Nanobody substitutions against FlaD2

The site on Fla cluster protein FlaD2, from Haloferacales, mixes two kinds of chemistry. Greasy valine and leucine side chains lie among acidic and basic ones, along helices and a loop at the end of the chain. A binder has to cover the nonpolar surface while accommodating the charges beside it. Every structure and outcome here is a computational prediction, and none comes from an assay.

Target sequence: MSGDATGPESRPDSQPVADGRGAEERHPEDVRFGERARALAAEAREARESFDPPPSSAADRRALECARDGVGPAVSLYIRARTGDRLVSFTGEEFELLHRAMNDWLAMYARCYGVDLDADFTVREAAEVLLRTHDVVDTAQLLTCVPERR

Starting nanobody: QVQLVESGGGLVQAGGSLRLSCAASGRTSSIKLIGWFRQAPGKEREIVGAILFGSNKTYYADSVRGRVTISRDYAQNTVYLQMNSLKPEDTAVYYCAAIVSPSRGFFFDPSAYQYWGQGTQVTVSS

This is the structural model for those sequences.
């Protein structure tokens, strides 16, 4: 648990209490993946807040963009974290942010077709489907069951 | 509410073929996905495959990939499971099930399905 106690407001003249990094120093790759998860979540949240559902004539194109540009990057980050030479460790917060990123984009995907979806899927579920289908649009379709009817 | 009735099960020799039917009635416009499951004696119910009603996209479990095909007859509100190259291991009760309200634990998970048929027995003899 002991981490580096050099926080900005810690200014005593006394010697630092912890001179080691305890269990709290993260592998640089874990930090990098976590930073990417946070960025994806921020991008998804911003996109969702400004999302303007497309007309029916543009629904397929816009839905493809949500899947390819939003769902895909979030799920792919998880897959890379689990399939590299070294398993990447997300913090609990980072993992939650990655889930939120993916589900925000799945909700937007559904809204392209006029469906208000309360998306609460896991990245593991999405990864399992993506690895079998090799197609992020198929993955969104199978998870959400959207579009509903032809 | 939706009702599902399976038919077409029976006894078949190894290497043979069989086509199962899942006839849907009631509020069939609410169906998002039909899944086929099977349960062998002493085993848990497992997915065989599924078809999305919106896009007709299909999914097949690895244990049956290449040997089964799921298709629809829109006019009769019927989903078919065509099984070829049957093996004794395919012996099971086969069920169709419908998702009308997608949620967590999606189409792999029996608990995601709101409606189930009563099942049809398939027996594959050597």
């Amino acid at each position: 648990m002991s981490g580096d106690a050099t926080g900005p407001e810690s200014r005593p003249d006394s010697q630092p209490v912890a001179d080691g990094r305890g269990a709290e120093e993260r592998h640089p790759e874990d930090v990098r993946f976590g930073e990417r998860a946070r960025a994806l979540a921020a991008e998804a949240r911003e996109a969702r807040e400004s999302f303007d559902p497309p007309p029916s004539s543009a629904a397929d194109r816009r839905a493809l963009e949500c899947a390819r540009d939003g769902v895909g990057p979030a799920v792919s980050l998880y897959i890379r974290a689990r399939t590299g030479d070294r398993l990447v460790s997300f913090t609990g917060e980072e993992f939650e942010l990655l889930h939120r990123a993916m589900n925000d984009w799945l909700a937007m995907y559904a809204r392209c077709y006029g469906v208000d979806l309360d998306a609460d899927f896991t990245v593991r579920e999405a990864a399992e489907v993506l690895l079998r289908t090799h197609d992020v649009v198929d993955t969104a379709q199978l998870l959400t069951c959207v579009p509903e009817r032809r | 509410q939706v009702q599902l009735v399976e038919s077409g099960g029976g006894l078949v020799q190894a290497g043979g073929s069989l086509r199962l039917s899942c006839a849907a009635s009631g509020r069939t416009s609410s169906i998002k996905l039909i899944g086929w499951f099977r349960q062998a004696p002493g085993k848990e119910r497992e997915i065989v495959g599924a078809i999305l009603f919106g896009s007709n996209k299909t999914y097949y479990a690895d244990s049956v990939r290449g040997r089964v095909t799921i298709s629809r007859d829109y006019a009769q509100n019927t989903v078919y499971l065509q099984m070829n190259s049957l093996k004794p291991e395919d012996t099971a009760v086969y069920y169709c099930a419908a998702i009308v309200s997608p949620s967590r634990g999606f189409f792999f998970d029996p608990s995601a399905y709101q409606y189930w048929g009563q099942g049809t027995q398939v027996t594959v003899s050597s």

Numbering runs sequentially along each chain, without an antibody scheme. In the starting model, the nanobody's CDR1 lies against the target's terminal loop around C145, CDR2 meets the helix bearing Q141 and L142, and CDR3 reaches target E125, V129 and L143. Each step makes substitutions in the current lead, initially this starting nanobody, and is compared with it.

Step 1 combines G54A in CDR2 with F106Y in CDR3. Predicted binding is judged far worse. In the current lead, G54 only skirts the target's terminal loop, while F106 rests on target E125, V129 and L143. The variant cannot be placed reliably. A hydroxyl may be unwelcome beside valine and leucine, or the CDR2 turn may need more freedom than alanine allows. Both substitutions are dropped.

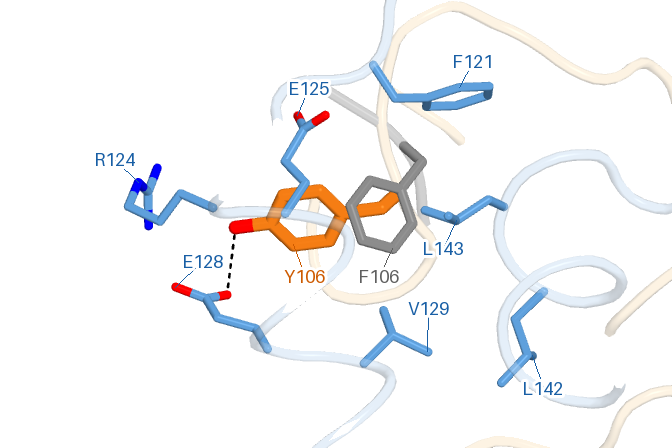
F106Y near target E125, V129 and L143, with the old side chain gray, the new one orange and target residues blue. Each close-up shows one of several predicted models, with close polar atoms joined by dashes; a bond that most other predictions lack is treated as absent in the text.

Step 2 makes L33I alone, in CDR1. Modelled binding after this substitution is much weaker. L33 sits against target C145, and with isoleucine no dependable pose emerges. The two residues are isomers of similar greasiness, so shape is the likely issue: isoleucine branches right next to the backbone. Leucine stays.

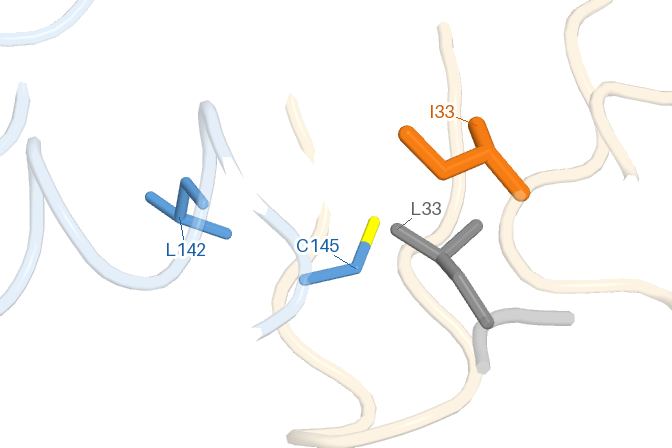
L33I beside target L142 and C145.

Step 3 brings together G54D in CDR2 with S103G and G105R in CDR3. This form is predicted to perform better, and becomes the current lead. All three positions stay at the fringe, D54 near target E148 and R149, G103 near target L117 and F121, and R105 near target F121. Elsewhere, the nanobody's K32 gains a salt bridge to target E148, and its R72 no longer sits close to the like charge of target R149. The gain may therefore be indirect, and no single substitution can be credited.

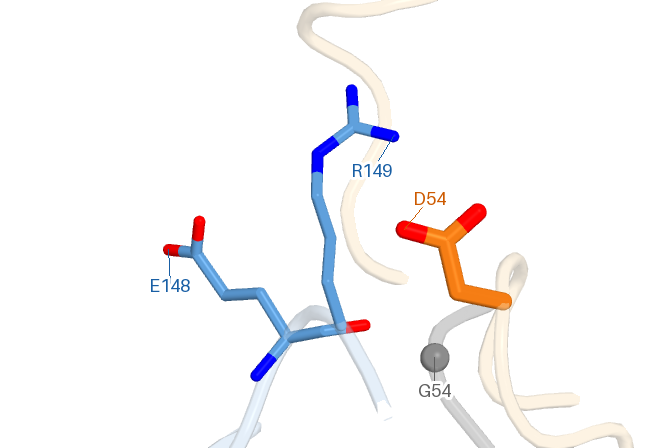
G54D near target E148 and R149, with the old binder laid onto the new pose.

Step 4 makes P102W and F107W, both in CDR3. The models suggest that these leave affinity far lower. P102 lies against target C145 and F107 against target V129 and L142, but the variant has no credible placement. Two bulky indoles may overfill this space, and losing proline may also loosen the loop. Neither is kept.

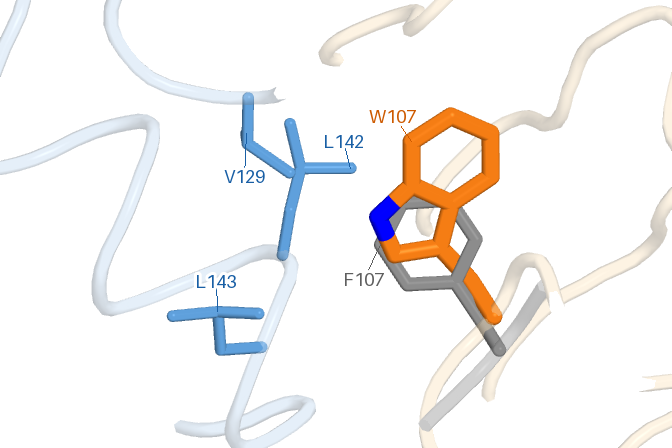
F107W near target V129, L142 and L143, with the variant laid onto the earlier design's pose.

Step 5 combines L52V and Y59L in CDR2 with F108Y in CDR3. Its computed binding is far worse. In the current lead, L52 covers target Q141, L142 and C145, Y59 lies on target V129 and R132, and F108 touches target E128. The variant's pose is unresolved. Shortening L52 and removing the ring of Y59 could each leave a gap, though the added hydroxyl at 108 may also matter. All three are discarded.

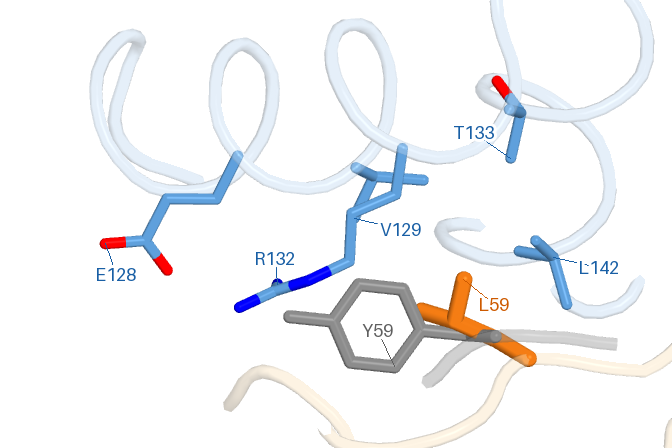
Y59L among target E128, V129, R132 and L142.

Step 6 pairs L52I in CDR2 with R105S in CDR3. Binding is expected to be much weaker. L52 packs against target Q141, L142 and C145, whereas R105 only grazes target F121, and the variant finds no trustworthy pose. Like valine, isoleucine puts a branch beside the backbone at 52, which may spoil the fit. The loss of arginine could contribute too, and the current lead stands.

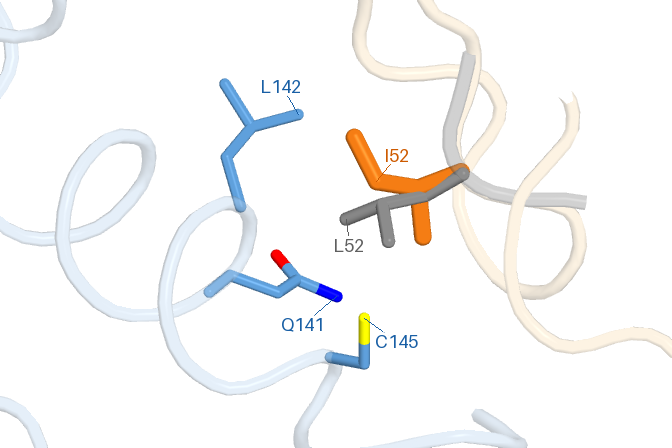
L52I near target Q141, L142 and C145, with the variant laid onto the earlier design's pose.

Step 7 makes S55F and K57L in CDR2. This form is predicted to perform worse than the current lead. Position 55 trades a hydrogen bond to target Q141 for ring packing on target Q141, P147 and R149. Position 57 gives up its salt bridge to target D138 and packs against target D138, Q141 and L142. Wider contact brings no benefit here, perhaps because two large nonpolar groups crowd the polar Q141. The pair is set aside.

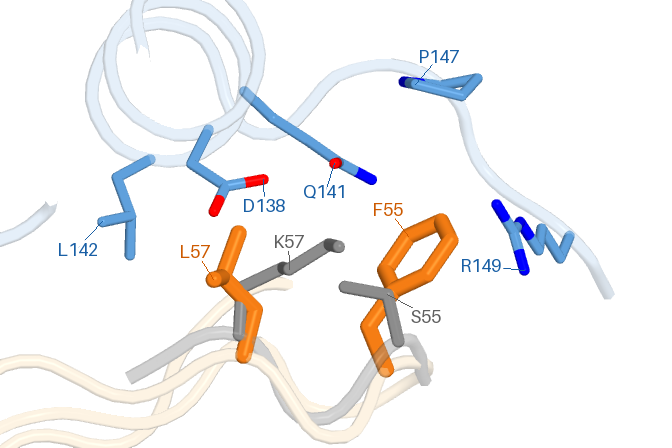
S55F and K57L beside target D138, Q141, L142, P147 and R149.

Step 8 makes K57V alone. Predicted affinity comes out far higher, and this variant becomes the current lead. The salt bridge to target D138 is lost, but valine still packs on that residue and also meets target L142. An exposed salt bridge often contributes little, because water competes for both charges. A compact nonpolar group that covers leucine is plausibly worth more, and valine's branching also suits a beta strand. The previous step's loss may have come from S55F or from leucine's longer reach.

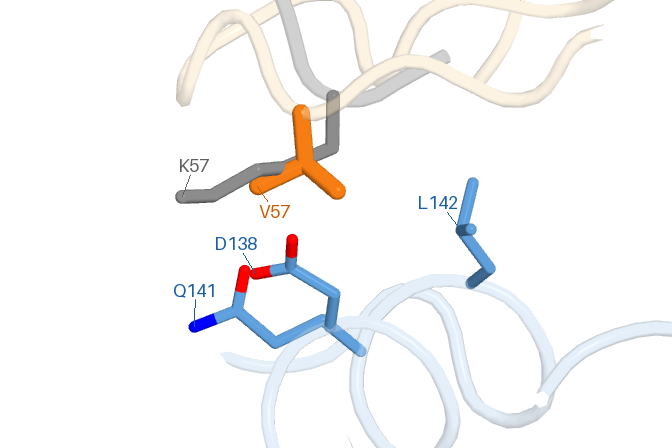
K57V beside target D138, Q141 and L142.

Step 9 combines K32R in CDR1 with Q114D in CDR3. Modelled binding is judged better, and both are carried forward. R32 keeps lysine's packing on target C145 and E148 and its salt bridge to E148, and adds a hydrogen bond to the C145 backbone. Arginine's broad guanidinium is well suited to serving several acceptors. CDR3 also resettles: I99 meets target C145, P102 moves from there to target V115, and G103 forms a backbone hydrogen bond with target T144. Position 114 has no lasting contact before or after, so K32R is the likelier cause, although it is not tested alone.

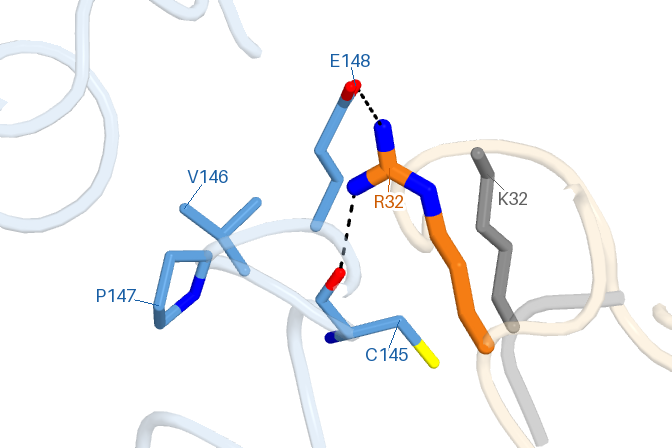
K32R along the target loop from C145 to E148.

Step 10 makes R32L in CDR1 with S101V and F106K in CDR3. Computed binding is much weaker, so none is kept. The pose shifts. L32 still touches target C145 but loses the hydrogen bond and the salt bridge, and V101 loses serine's faint contact with the same cysteine. K106 leaves target V129 and L143, instead pairing with target E125, packing on F121 and hydrogen bonding to the D120 backbone. The new polar contacts apparently cannot make up for what is lost at 32 and 106.

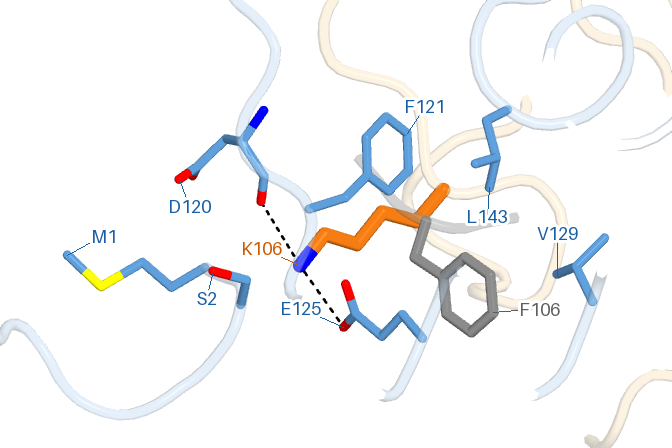
F106K among target D120, F121, E125, V129 and L143.

Step 11 pairs S29M in CDR1 with I99G in CDR3. This form is predicted to perform far worse and is dropped. S29 only brushes target R149, while I99 packs on target C145. No reliable pose is found for the variant. Glycine removes that packing and may slacken the base of CDR3, which makes it the stronger suspect.

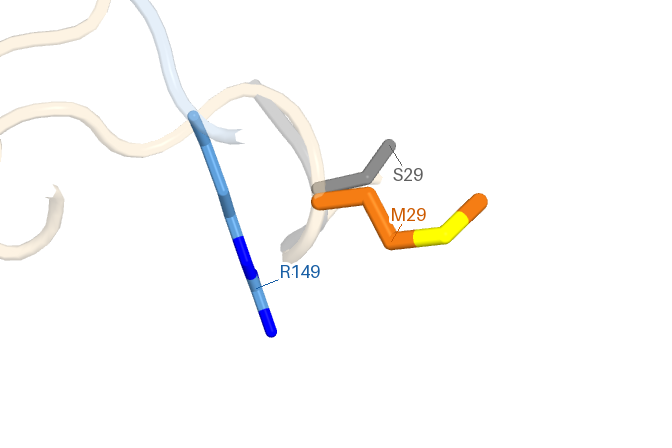
S29M near target R149, with the variant laid onto the earlier design's pose.

Step 12 combines S29N and R32G in CDR1 with Y59K in CDR2. Expected affinity falls sharply, and the current lead stays. S29 is peripheral, but R32 holds the target's C145 backbone and E148, and Y59 now hydrogen bonds to target E128 while lying on V129 and R132. The variant cannot be placed with confidence. Glycine has no side chain to replace arginine's, and lysine would bring a positive charge near target R132.

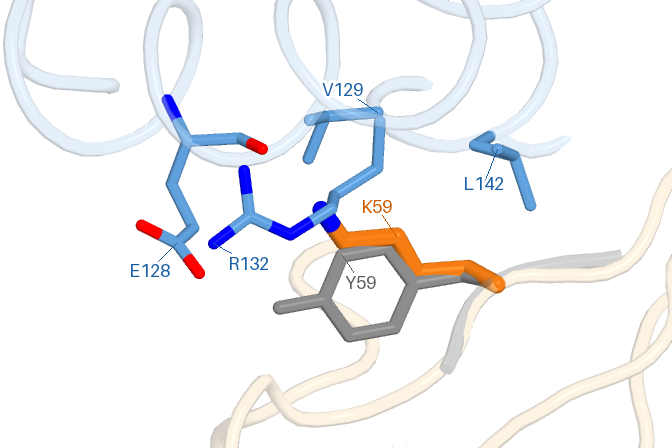
Y59K near target E128, V129 and R132, with the variant laid onto the earlier design's pose.

Step 13 makes L33V, L52F and F106W, one in each CDR. Predicted binding is judged far worse, and the set is discarded. The nanobody adopts a different pose. V33 loses target C145, and F52 leaves target Q141 and L142 for R80. W106 leaves target V129 and L143 for a patch including P73, L130 and V136, with hydrogen bonds to target S76 and the H134 backbone. The move suggests that these reshaped side chains no longer fit the original site together.

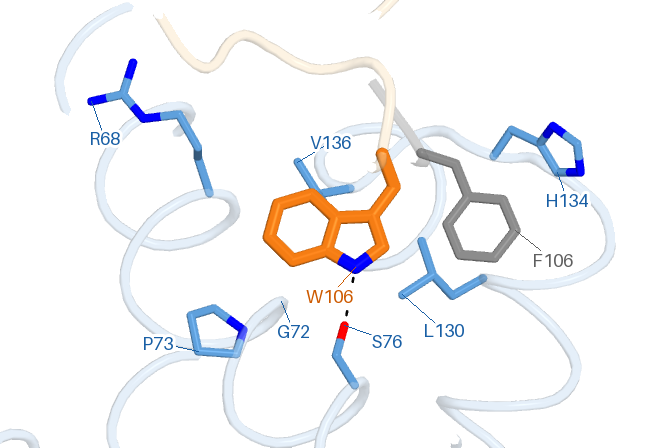
F106W near target P73, S76, L130, H134 and V136, with the old binder laid onto the new pose.

Step 14 combines R32E in CDR1 with R104L and F107I in CDR3. Modelled binding is much weaker, so all are dropped. R32 pairs with target E148, R104 skims target L117 and F121, and F107 covers target V129 and L142. The variant yields no dependable pose. Glutamate at 32 would face a like charge, and isoleucine at 107 would cover less than the ring does.

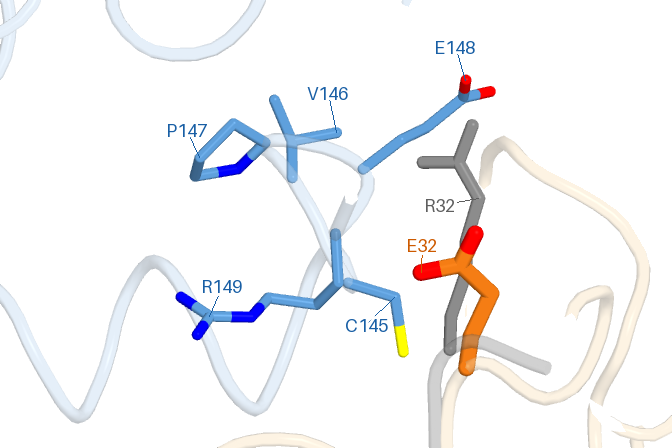
R32E along the target loop from C145 to R149.

Step 15 pairs Y59E in CDR2 with F106Y in CDR3. This form is expected to perform far worse and is not kept. Its placement is uncertain. Glutamate might complement target R132, but it removes the ring lying on target V129 and puts an acid near target E128. F106Y again adds a hydroxyl near target V129 and L143, and again its own effect cannot be separated.

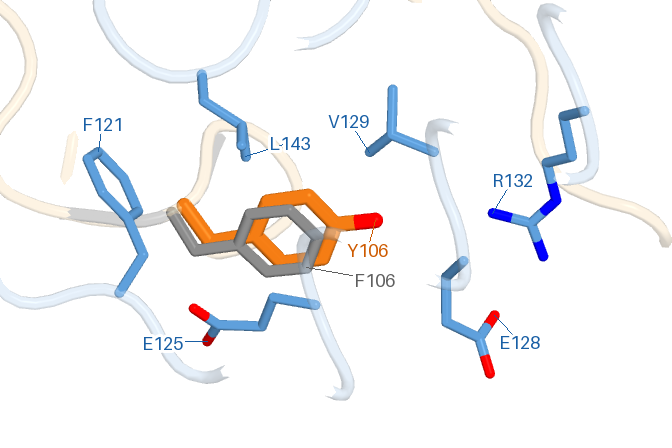
F106Y among target E125, V129 and L143.

Step 16 makes R105I alone, in CDR3. The prediction leaves affinity lower, and arginine stays. Either residue only grazes target F121, so the local contact does not explain the loss. Elsewhere, R32 loses its salt bridge to target E148, I99 loses target C145, and P102 returns from target V115 to C145. Position 105 may act through the shape of the loop.

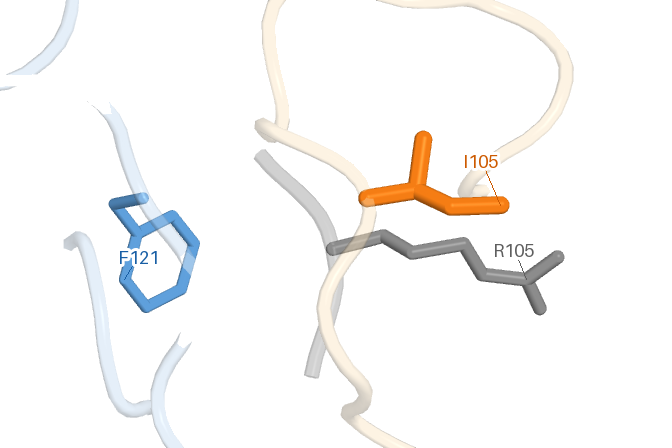
R105I beside target F121.

Step 17 makes S55T and T58M in CDR2. Predicted binding is judged about equivalent, and the current lead is retained. T55 hydrogen bonds to target Q141, which S55 by now only brushes. M58, like threonine before it, makes only glancing contact with target T133 and L142. These edge positions seem to tolerate the pair without gaining from it.

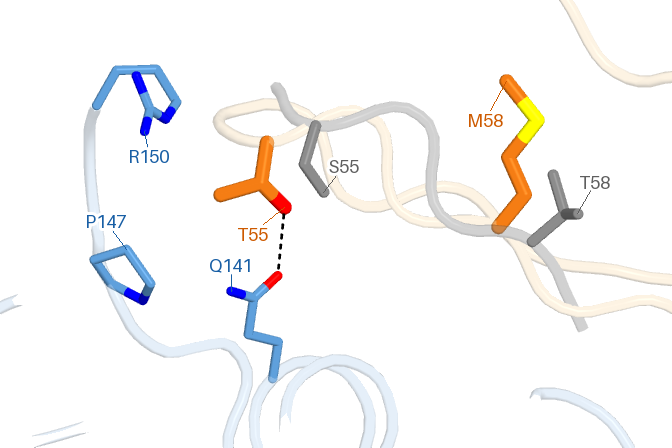
S55T and T58M, shown with target Q141, P147 and R150.

The best design overall is the one from step 9, carrying K32R, G54D, K57V, S103G, G105R and Q114D. It is predicted to bind far better than the starting nanobody, and its interface is modelled with confidence.

Final nanobody: QVQLVESGGGLVQAGGSLRLSCAASGRTSSIRLIGWFRQAPGKEREIVGAILFDSNVTYYADSVRGRVTISRDYAQNTVYLQMNSLKPEDTAVYYCAAIVSPGRRFFFDPSAYDYWGQGTQVTVSS

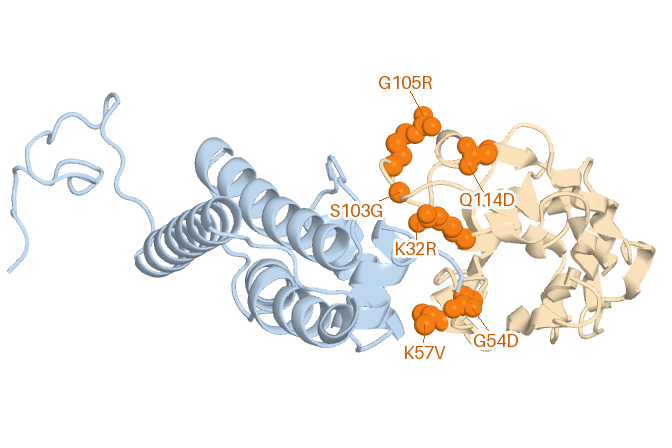
The final complex, with the target pale blue, the nanobody pale orange and side chains that differ from the start as orange spheres.

Against FlaD2, the predictions favor closely fitted nonpolar side chains over target V129, L142, L143 and C145. On the nanobody, that means leucine at 33 and 52, a compact valine at 57, isoleucine at 99 and phenylalanine at 106 and 107. Around this core they favor arginine at 32, to engage target E148 and the C145 backbone, and tyrosine at 59, to lie on target V129 and R132 while hydrogen bonding to E128. In CDR3, G103 bonds to the target's backbone at T144, and arginine at 105 is preferred to isoleucine despite little direct contact.

The predictions argue against branching next to the backbone at 33 or 52, removing or reversing the charge at 32, and replacing the rings at 59, 106 or 107. Only L33I, K57V and R105I are tested alone, so the other preferences are inferred from combined substitutions. An added contact or salt bridge is not enough to predict a gain on this surface, where the largest modelled improvement trades a salt bridge for a small nonpolar side chain.